Designing an antibody against a Terrihabitans PilZ domain

The starting design is an antibody Fv whose heavy and light chains sit together over a strand and neighbouring loops of the target, a PilZ domain-containing protein from Terrihabitans. All structures and binding changes here are computed predictions, not observations.

Target: MDPADNKRRSPRMRTMKGASVILPGSASAFSCVMRNLSEHGALVELPSTIGIPGAVILQTQDGTLNRHCRVVWRTEVRLGLEFTD

Starting design: VH: DVQLQESGPSLVKPSQTLSLTCSVTGDSVGSGAWSWIRKFPGNRLEYMGYVDDDGRSGYNPSLKSRISITRDTSKNQYYLDLNSVTTEDTATYYCANETLAYWGQGTLVTVSA VL: DIVLTQSPATLSVTPGNSVSLSCRASQSIEEELHWYQQKSHESPRLLIKFANTLMSGIPSRFSGSGSGTDFTLSINSVETEDFGMYFCQQNNQFPPTFGGGTKLEIK

A model of the two together, with the target as the first chain:
């Protein structure tokens, strides 16, 4: 394992915060639930991941998080996000 | 580092259920998503499905009525059950992590009368 | 499902020469294309993630390029340990899918 790639070993805090996935350069925003959060990324859940690009902004409804992200993996309803800012 | 290892029978008869175990070290099966992939004779790879950190599963539509992927967080293992197998299910089966960066060694399962 | 088409199916090369392997997607996958090497009796090894990012420990003679639908894996000055199968894989849309592979073999 590349030392730069072991970010998934950071402590992950389970959460159920409302959030939005915002598509850069677009007015489009998709409601999601942030399921966990670490120093380096987050896991979010949406009704569908179809059409979500590889670069997004994650913004929590309570205003505590607003980060640029890269999608590092996905399922039909979940995105693994890595913070890029 | 994360290590994955497949175990289970190497020979299964048609119409039976193929059951495999993946043992994980260096990470928790209760965190993230964990996958099964198979490689057919002739080098075709097929993603089969996953189990996630809530214990929910998602499957390739090609397998949807025959596949079950589950986990046991206390043993740090997850499992593949493939029902009603035919000779066309003969393949090397791999477990892998959520990003498909870490794979097990693979286990060849032959389906034969 | 997103179909990935790799060409050629087989590539015969003399060590020391350079090669390029093609992967084409049935629809845009942006840069969410990954390359794997698989040698006989081994599991797949991730070489390049996100089209052009070389994994740690992979020799610099490997490189990746492309975005959208057309992707290339290049090996500059092939070495004997490079012979084997090469697969591309997308994760832009679930389920992940793999190309049919290119076999790199000695000429």
């Amino acid at each position: 394992m590349d030392p730069a790639d072991n970010k998934r070993r950071s402590p992950r805090m389970r959460t159920m915060k409302g959030a939005s996935v915002i598509l850069p350069g677009s007015a489009s925003a998709f409601s999601c639930v942030m399921r966990n959060l670490s120093e380096h990324g987050a896991l979010v859940e949406l009704p569908s991941t179809i059409g979500i690009p590889g670069a997004v902004i994650l913004q929590t409804q309570d205003g505590t998080l607003n980060r640029h992200c890269r999608v590092v993996w996905r399922t039909e309803v979940r995105l693994g996000l890595e913070f890029t800012d | 580092d994360v290590q994955l290892q497949e175990s289970g029978p190497s020979l299964v008869k048609p119409s039976q259920t193929l059951s495999l175990t993946c043992s994980v070290t260096g990470d928790s099966v209760g965190s993230g998503a964990w996958s099964w992939i198979r490689k057919f004779p002739g080098n075709r790879l097929e993603y089969m499905g996953y189990v996630d950190d809530d214990g929910r599963s998602g499957y390739n539509p090609s397998l949807k009525s025959r596949i079950s992927i589950t986990r046991d967080t206390s043993k740090n293992q997850y499992y593949l059950d493939l029902n009603s197998v035919t000779t066309e299910d003969t393949a090397t089966y791999y477990c892998a992590n959520e990003t498909l960066a870490y794979w097990g060694q693979g286990t060849l399962v032959t389906v034969s009368a | 499902d997103i179909v990935l088409t790799q060409s050629p199916a087989t590539l015969s090369v003399t060590p020391g020469n350079s090669v390029s392997l093609s992967c084409r997607a049935s629809q845009s996958i942006e840069e969410e294309l990954h390359w794997y090497q698989q040698k006989s009796h081994e599991s797949p090894r991730l070489l390049i993630k996100f089209a052009n990012t070389l994994m740690s420990g992979i020799p610099s003679r490997f490189s990746g390029s492309g975005s959208g639908t057309d992707f290339t894996l290049s090996i500059n000055s092939v070495e004997t340990e490079d012979f084997g199968m090469y697969f591309c894989q997308q994760n832009n849309q679930f389920p992940p899918t793999f190309g049919g592979g290119t076999k790199l073999e000695i000429k």

H: and L: mark the heavy and light chains, each numbered sequentially, and target residues carry no prefix. The antibody straddles the stretch from Arg70 to Glu76. H:Ala33, H:Glu98 and H:Thr99 pack against Trp73, while L:Phe50 rests on Arg70 and Val72. In CDR-H2, H:Asp52, H:Asp53 and H:Asp54 pair with Arg78. Other contacts reach the target's N-terminal segment.

1. What does L:Asn92Arg do in CDR-L3? Prediction: the mutant scores level with the start, which stays. Arginine keeps the backbone hydrogen bond to Arg74 and adds one to the backbone of Ile52. It also puts a positive charge beside Arg74, which may cancel the gain.

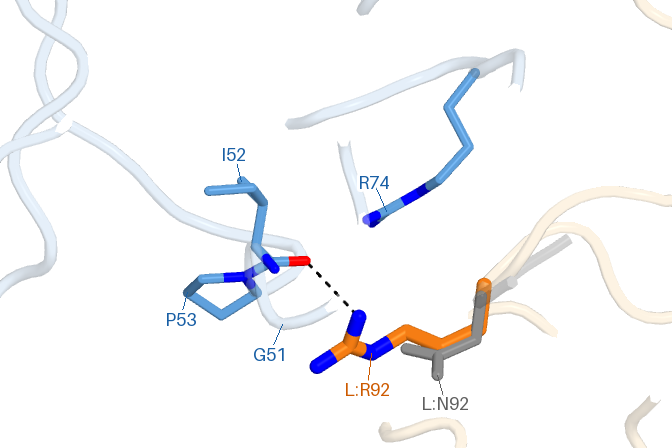
L:Asn92Arg with Ile52 and Arg74, showing the old side chain in gray, the new in orange and target residues in blue. Each close-up shows one of several predicted models, with close polar atoms joined by dashes; the text goes by what most predictions agree on, which may be fewer bonds.

2. How does L:Ser56Asp fare in CDR-L2? Prediction: binding is essentially unchanged. Serine packs against Asp2, whereas aspartate only grazes Ala4. H:Tyr102 picks up contacts with Pro3, but these N-terminal rearrangements bring no net benefit.

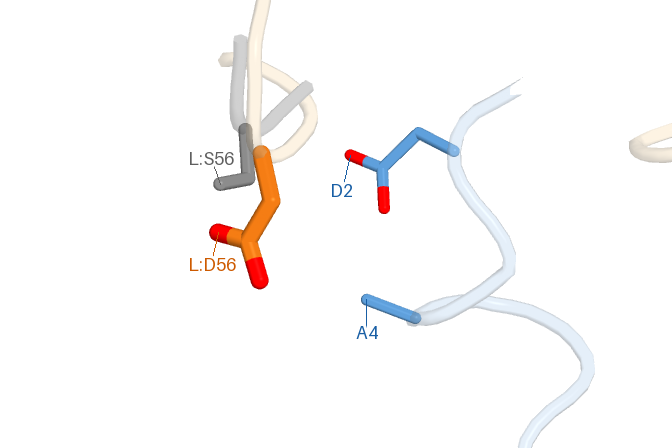
L:Ser56Asp with Asp2 and Ala4.

3. What if H:Tyr102Ser, L:Ser56Thr and L:Asn91Arg come together? Prediction: the mutant scores below the start. In CDR-H3, the small serine gives up tyrosine's packing on Met1, and L:Thr56 hardly reaches the target. L:Arg91 trades a backbone hydrogen bond to Arg74 for packing on Trp73, which H:Ala33 no longer contacts. New salt bridges from H:Glu98 apparently do not compensate, and no single change can be blamed.

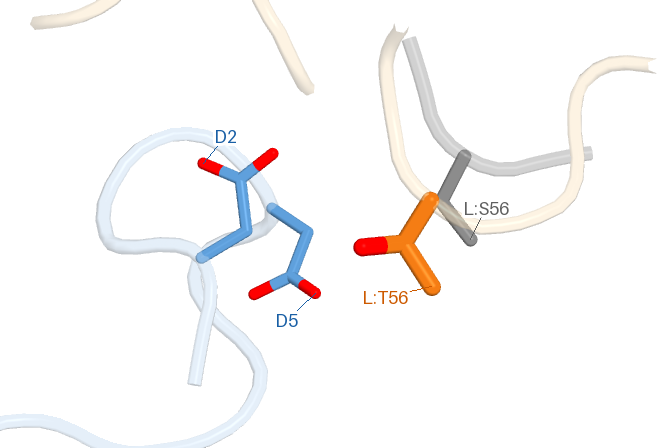
L:Ser56Thr with Asp2 and Asp5.

4. And a positive charge in CDR-L2, with L:Ser56Arg? Prediction: the score holds steady. Arginine packs against Asp2 as serine does, without forming a salt bridge. Since either charge is tolerated, this position seems to matter little.

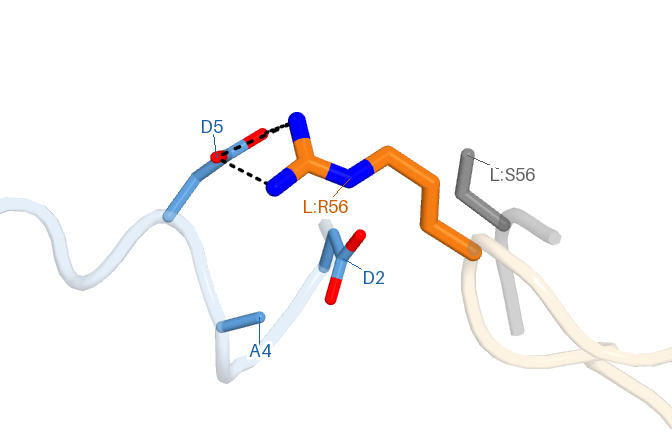
L:Ser56Arg with Asp2, Ala4 and Asp5.

5. What follows from H:Gly26Tyr in CDR-H1? Prediction: binding is about the same. Glycine's backbone hydrogen bond to Arg9 disappears, and tyrosine finds no lasting contact, suggesting that the bond is dispensable.

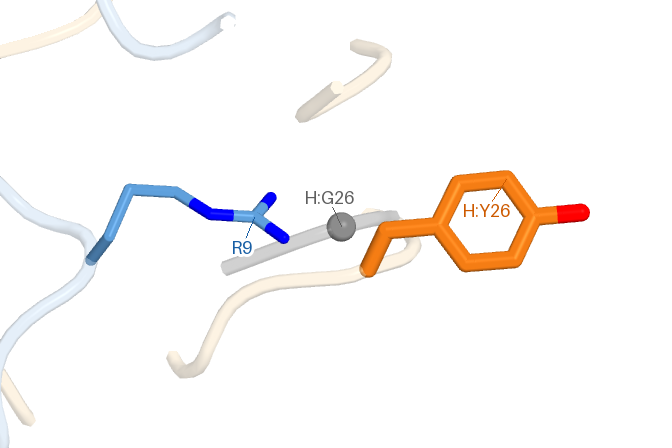
H:Gly26Tyr with Arg9.

6. How do H:Asp27Thr, L:Glu30Asn and L:Phe94Leu fare together? Prediction: binding is weaker, so the start remains the best design so far. H:Asp27 has no stable contact in the start, but L:Glu30 holds the loop at Pro53 and Gly54, and L:Phe94 covers Thr75 and Glu76. Smaller side chains might loosen both holds, though the mutant's pose is too uncertain to tell.

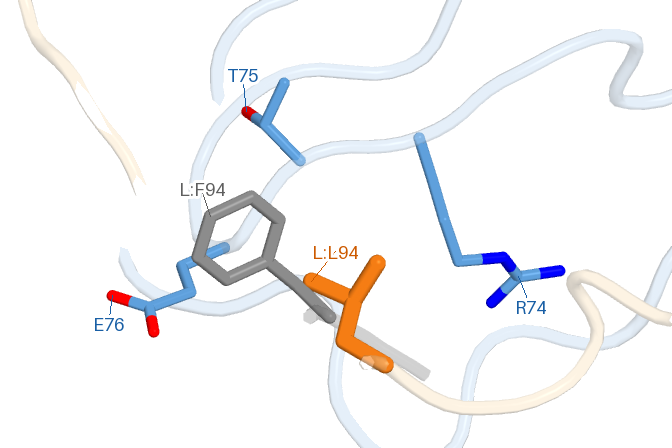
L:Phe94Leu with Arg74, Thr75 and Glu76.

7. What happens with H:Glu98Pro in CDR-H3? Prediction: the mutant scores above the start and becomes the best design so far. Glutamate's salt bridge to Arg8 and hydrogen bond to Trp73 go, while packing on Trp73 remains. Proline's nonpolar ring plausibly suits the tryptophan face and may stiffen the loop. Elsewhere, H:Asp27 and H:Ser31 engage Arg12, and H:Asp53 pairs with Arg35, although H:Asp54 loses Arg14.

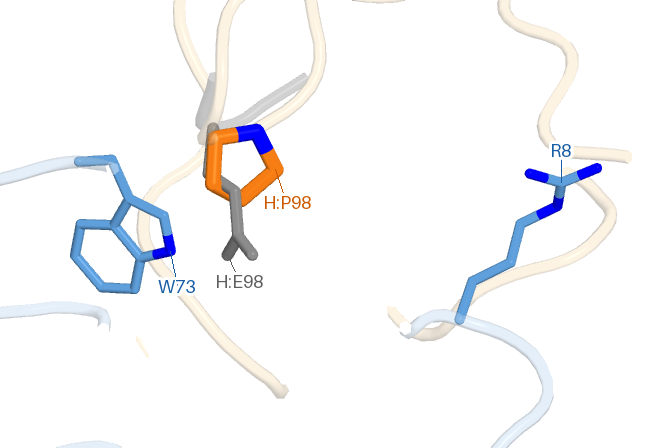
H:Glu98Pro with Arg8 and Trp73.

8. On that new base, what of H:Ala33Arg, H:Arg56Lys and L:Ser56Phe? Prediction: binding is far weaker, and the changes are dropped. Beforehand, H:Ala33 fits against Trp73, H:Arg56 pairs with Glu45, and L:Ser56 merely brushes Met1. A long, charged arginine could crowd Trp73, but with three changes and no reliable pose, that is conjecture.

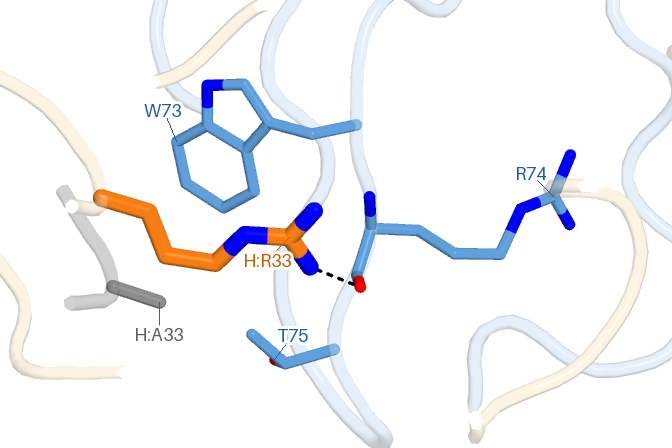
H:Ala33Arg with Trp73, Arg74 and Thr75.

9. What does one more methylene do in CDR-H2, with H:Asp52Glu? Prediction: the score falls far below the best design so far. Glutamate still pairs with Arg78 and even packs against it. However, H:Asp53 loses Arg35, H:Asp27 loses Arg12, H:Tyr50 stops packing on Glu76, and H:Arg56 approaches the like-charged Arg35. The longer side chain probably keeps its own salt bridge by displacing the surrounding interface.

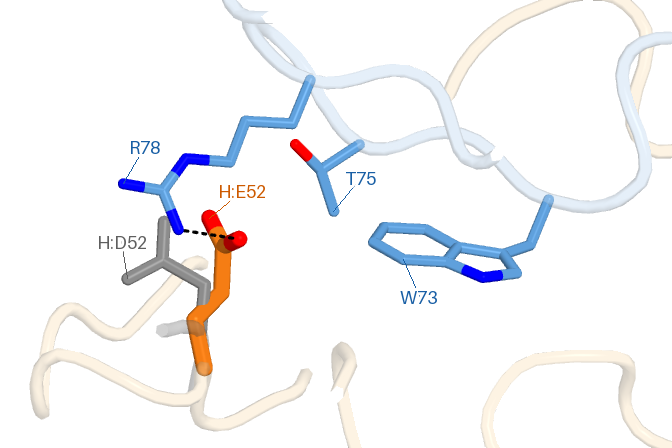
H:Asp52Glu with Trp73, Thr75 and Arg78.

10. How does L:Asn92Arg behave with H:Pro98 in place? Prediction: again the score hardly moves, and the change is not kept. The backbone bond to Arg74 persists, with the like charge nearby. Arginine now packs on Pro53 while L:Glu30 stops doing so, apparently an even exchange.

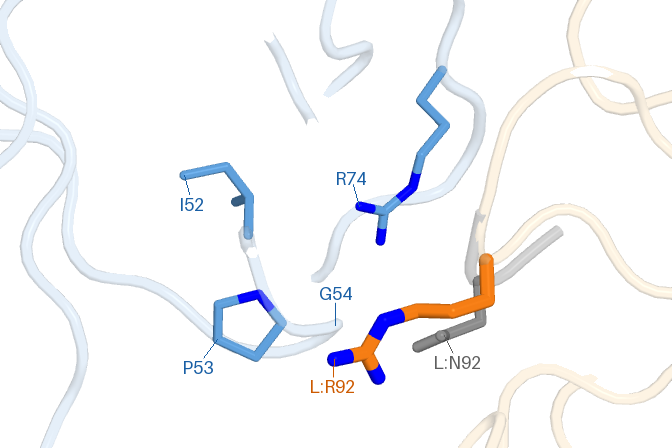
L:Asn92Arg with Pro53, Gly54 and Arg74.

11. What about L:Lys49Arg, in the framework beside CDR-L2? Prediction: binding is stronger, making this the best design so far. Lysine at this stage only skims Asp2. Arginine forms a salt bridge with Glu82, the pose shifts, and L:Phe50 gains packing on Val71. The longer reach and broad guanidinium group seem to secure a strand contact worth the proximity to positive Arg70.

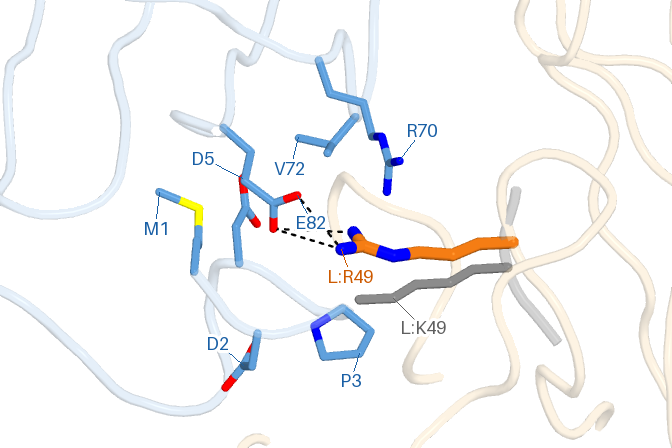
L:Lys49Arg with Asp2, Arg70 and Glu82.

12. Where do H:Asp53Tyr, H:Gly58Arg and L:Met55Ala take that design? Prediction: far below it. H:Asp53 pairs with Arg35 and Arg78 and packs on Leu43, whereas the other two positions make little or no contact. Tyrosine cannot supply those salt bridges, a plausible cause, but the changes are not separated and no trustworthy pose emerges.

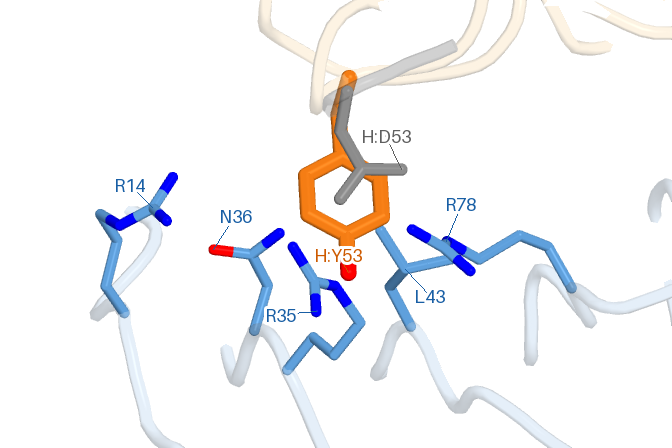
H:Asp53Tyr with Arg35, Leu43 and Arg78, the mutant laid onto the earlier design's pose.

13. What comes of H:Ser31Arg, L:Phe50Met and L:Thr53Ile? Prediction: binding is much weaker. H:Ser31 lies against Arg12, where another arginine could be repelled. L:Phe50 covers Arg70, Val71 and Val72 with a flat ring that methionine lacks, while L:Thr53 scarcely meets Arg70. The mutant cannot be placed with confidence, so these explanations remain tentative.

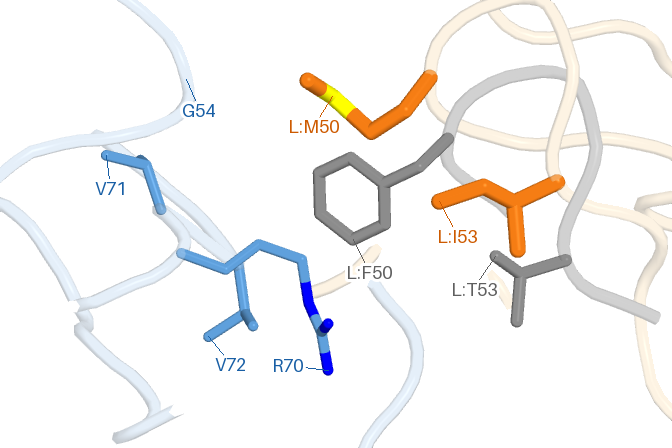
L:Phe50Met and L:Thr53Ile with Arg70, Val71 and Val72.

14. How does the design respond to H:Gly26Ala, H:Asp54Asn and H:Arg56Asn? Prediction: the mutant scores below the best design so far. Alanine, like glycine, only brushes Arg9. H:Asn54 replaces salt bridges to Arg35 and Arg78 with a hydrogen bond to Arg35, and H:Asn56 gives up packing on Val77. Losing negative charge beside these arginines is a likely cost, though it is not tested alone.

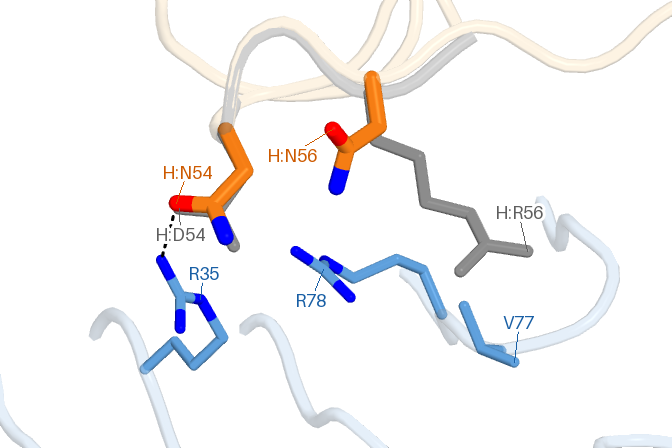
H:Asp54Asn and H:Arg56Asn with Arg35, Val77 and Arg78.

15. What if H:Arg56Lys, L:Glu32Gln and L:Asn92Arg are combined? Prediction: binding is stronger, and all three are carried forward. The pose shifts, and H:Lys56 leaves Val77 without finding another partner. In CDR-L1, L:Gln32 still packs on Gly54 but exchanges the Arg74 salt bridge for a hydrogen bond to the Val71 backbone, which its amide can donate. L:Arg92 bonds to the Ile52 backbone and keeps its backbone bond to Arg74. It made no difference alone in earlier designs, so the gain may lie in the other changes or the combination.

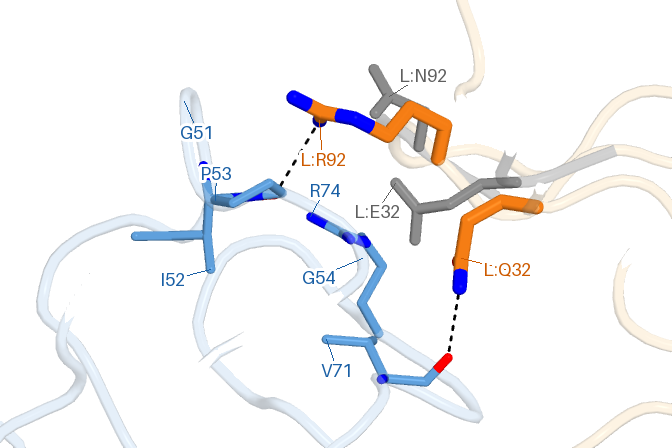
L:Glu32Gln and L:Asn92Arg with Ile52, Gly54, Val71 and Arg74.

16. What does a ring do in CDR-L1, with L:Glu30Tyr? Prediction: binding weakens, and the change is dropped. Glutamate packs on Pro53 and hydrogen-bonds to the Gly54 backbone, but tyrosine makes no steady contact. L:Gln32 also loses its bond to Val71, suggesting that glutamate helps seat the loop.

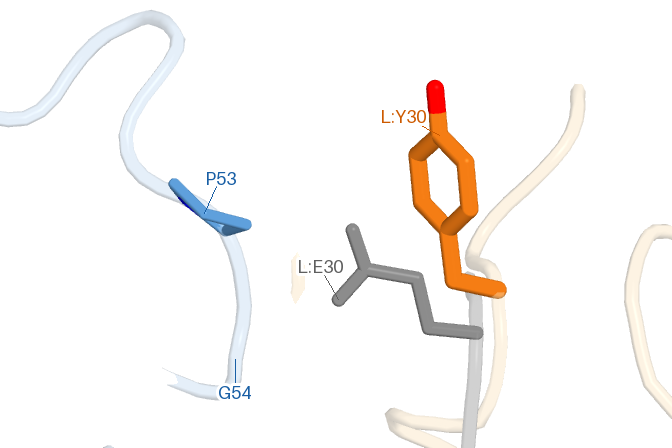
L:Glu30Tyr with Pro53 and Gly54.

17. What is the effect of H:Tyr50Asn in CDR-H2? Prediction: the mutant scores on a par with the best design so far, which stays. Tyrosine packs on Thr75 and Glu76 and hydrogen-bonds to Glu76, while asparagine just reaches Thr75. H:Asp53 gains packing on Arg35, but the contacts do not clearly explain why the loss costs so little.

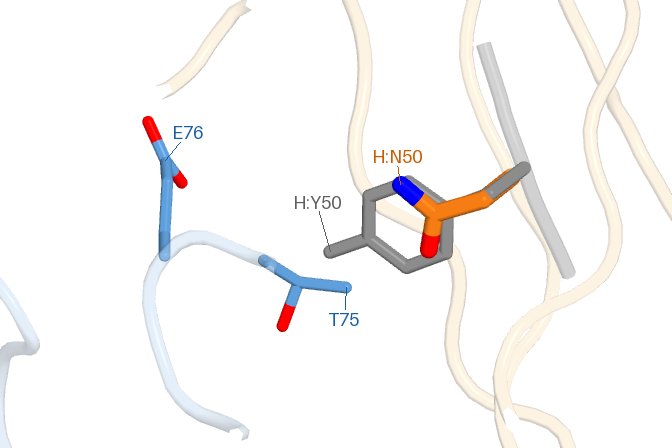
H:Tyr50Asn with Thr75 and Glu76.

The best design overall is mutant 15, carrying H:Arg56Lys, H:Glu98Pro, L:Glu32Gln, L:Lys49Arg and L:Asn92Arg. It scores far above the start, with a confidently modelled interface.

Final design: VH: DVQLQESGPSLVKPSQTLSLTCSVTGDSVGSGAWSWIRKFPGNRLEYMGYVDDDGKSGYNPSLKSRISITRDTSKNQYYLDLNSVTTEDTATYYCANPTLAYWGQGTLVTVSA VL: DIVLTQSPATLSVTPGNSVSLSCRASQSIEEQLHWYQQKSHESPRLLIRFANTLMSGIPSRFSGSGSGTDFTLSINSVETEDFGMYFCQQNRQFPPTFGGGTKLEIK

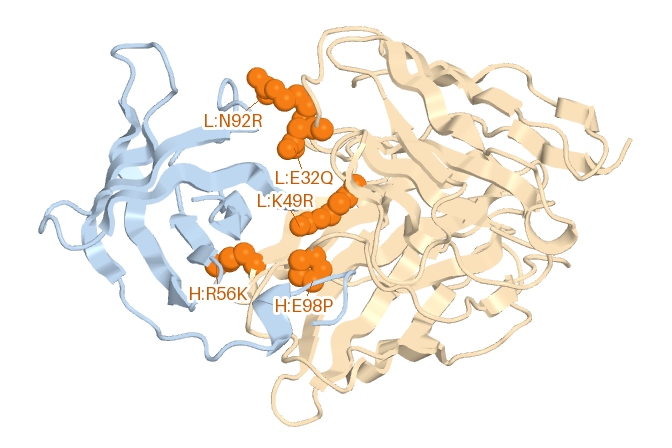
The whole final complex, with the target pale blue, the binder pale orange and side chains that differ from the start as orange spheres.

What, then, does this target want? The predictions favor acidic side chains at H:52, H:53 and H:54 facing Arg35 and Arg78, with the short aspartate at H:52. Against Trp73 they favor compact, nonpolar residues: proline at H:98, with alanine retained at H:33. On the light chain, they favor arginine at L:49 to reach Glu82 and glutamate at L:30 to hold Pro53 and Gly54. L:Gln32 and L:Arg92, which bond to the target's backbone, are supported only as part of a combination. L:Phe50 and L:Phe94 provide aromatic packing throughout, though neither is tested alone.

The predictions argue against lengthening H:Asp52 or putting tyrosine at L:30 and, less certainly, against removing the CDR-H2 acids or placing arginine at H:31 or H:33. Single changes at L:56, H:26 and H:50 make little difference, so the modelled interface appears to depend more on a close fit around the Trp73 strand and on matching the neighbouring charges.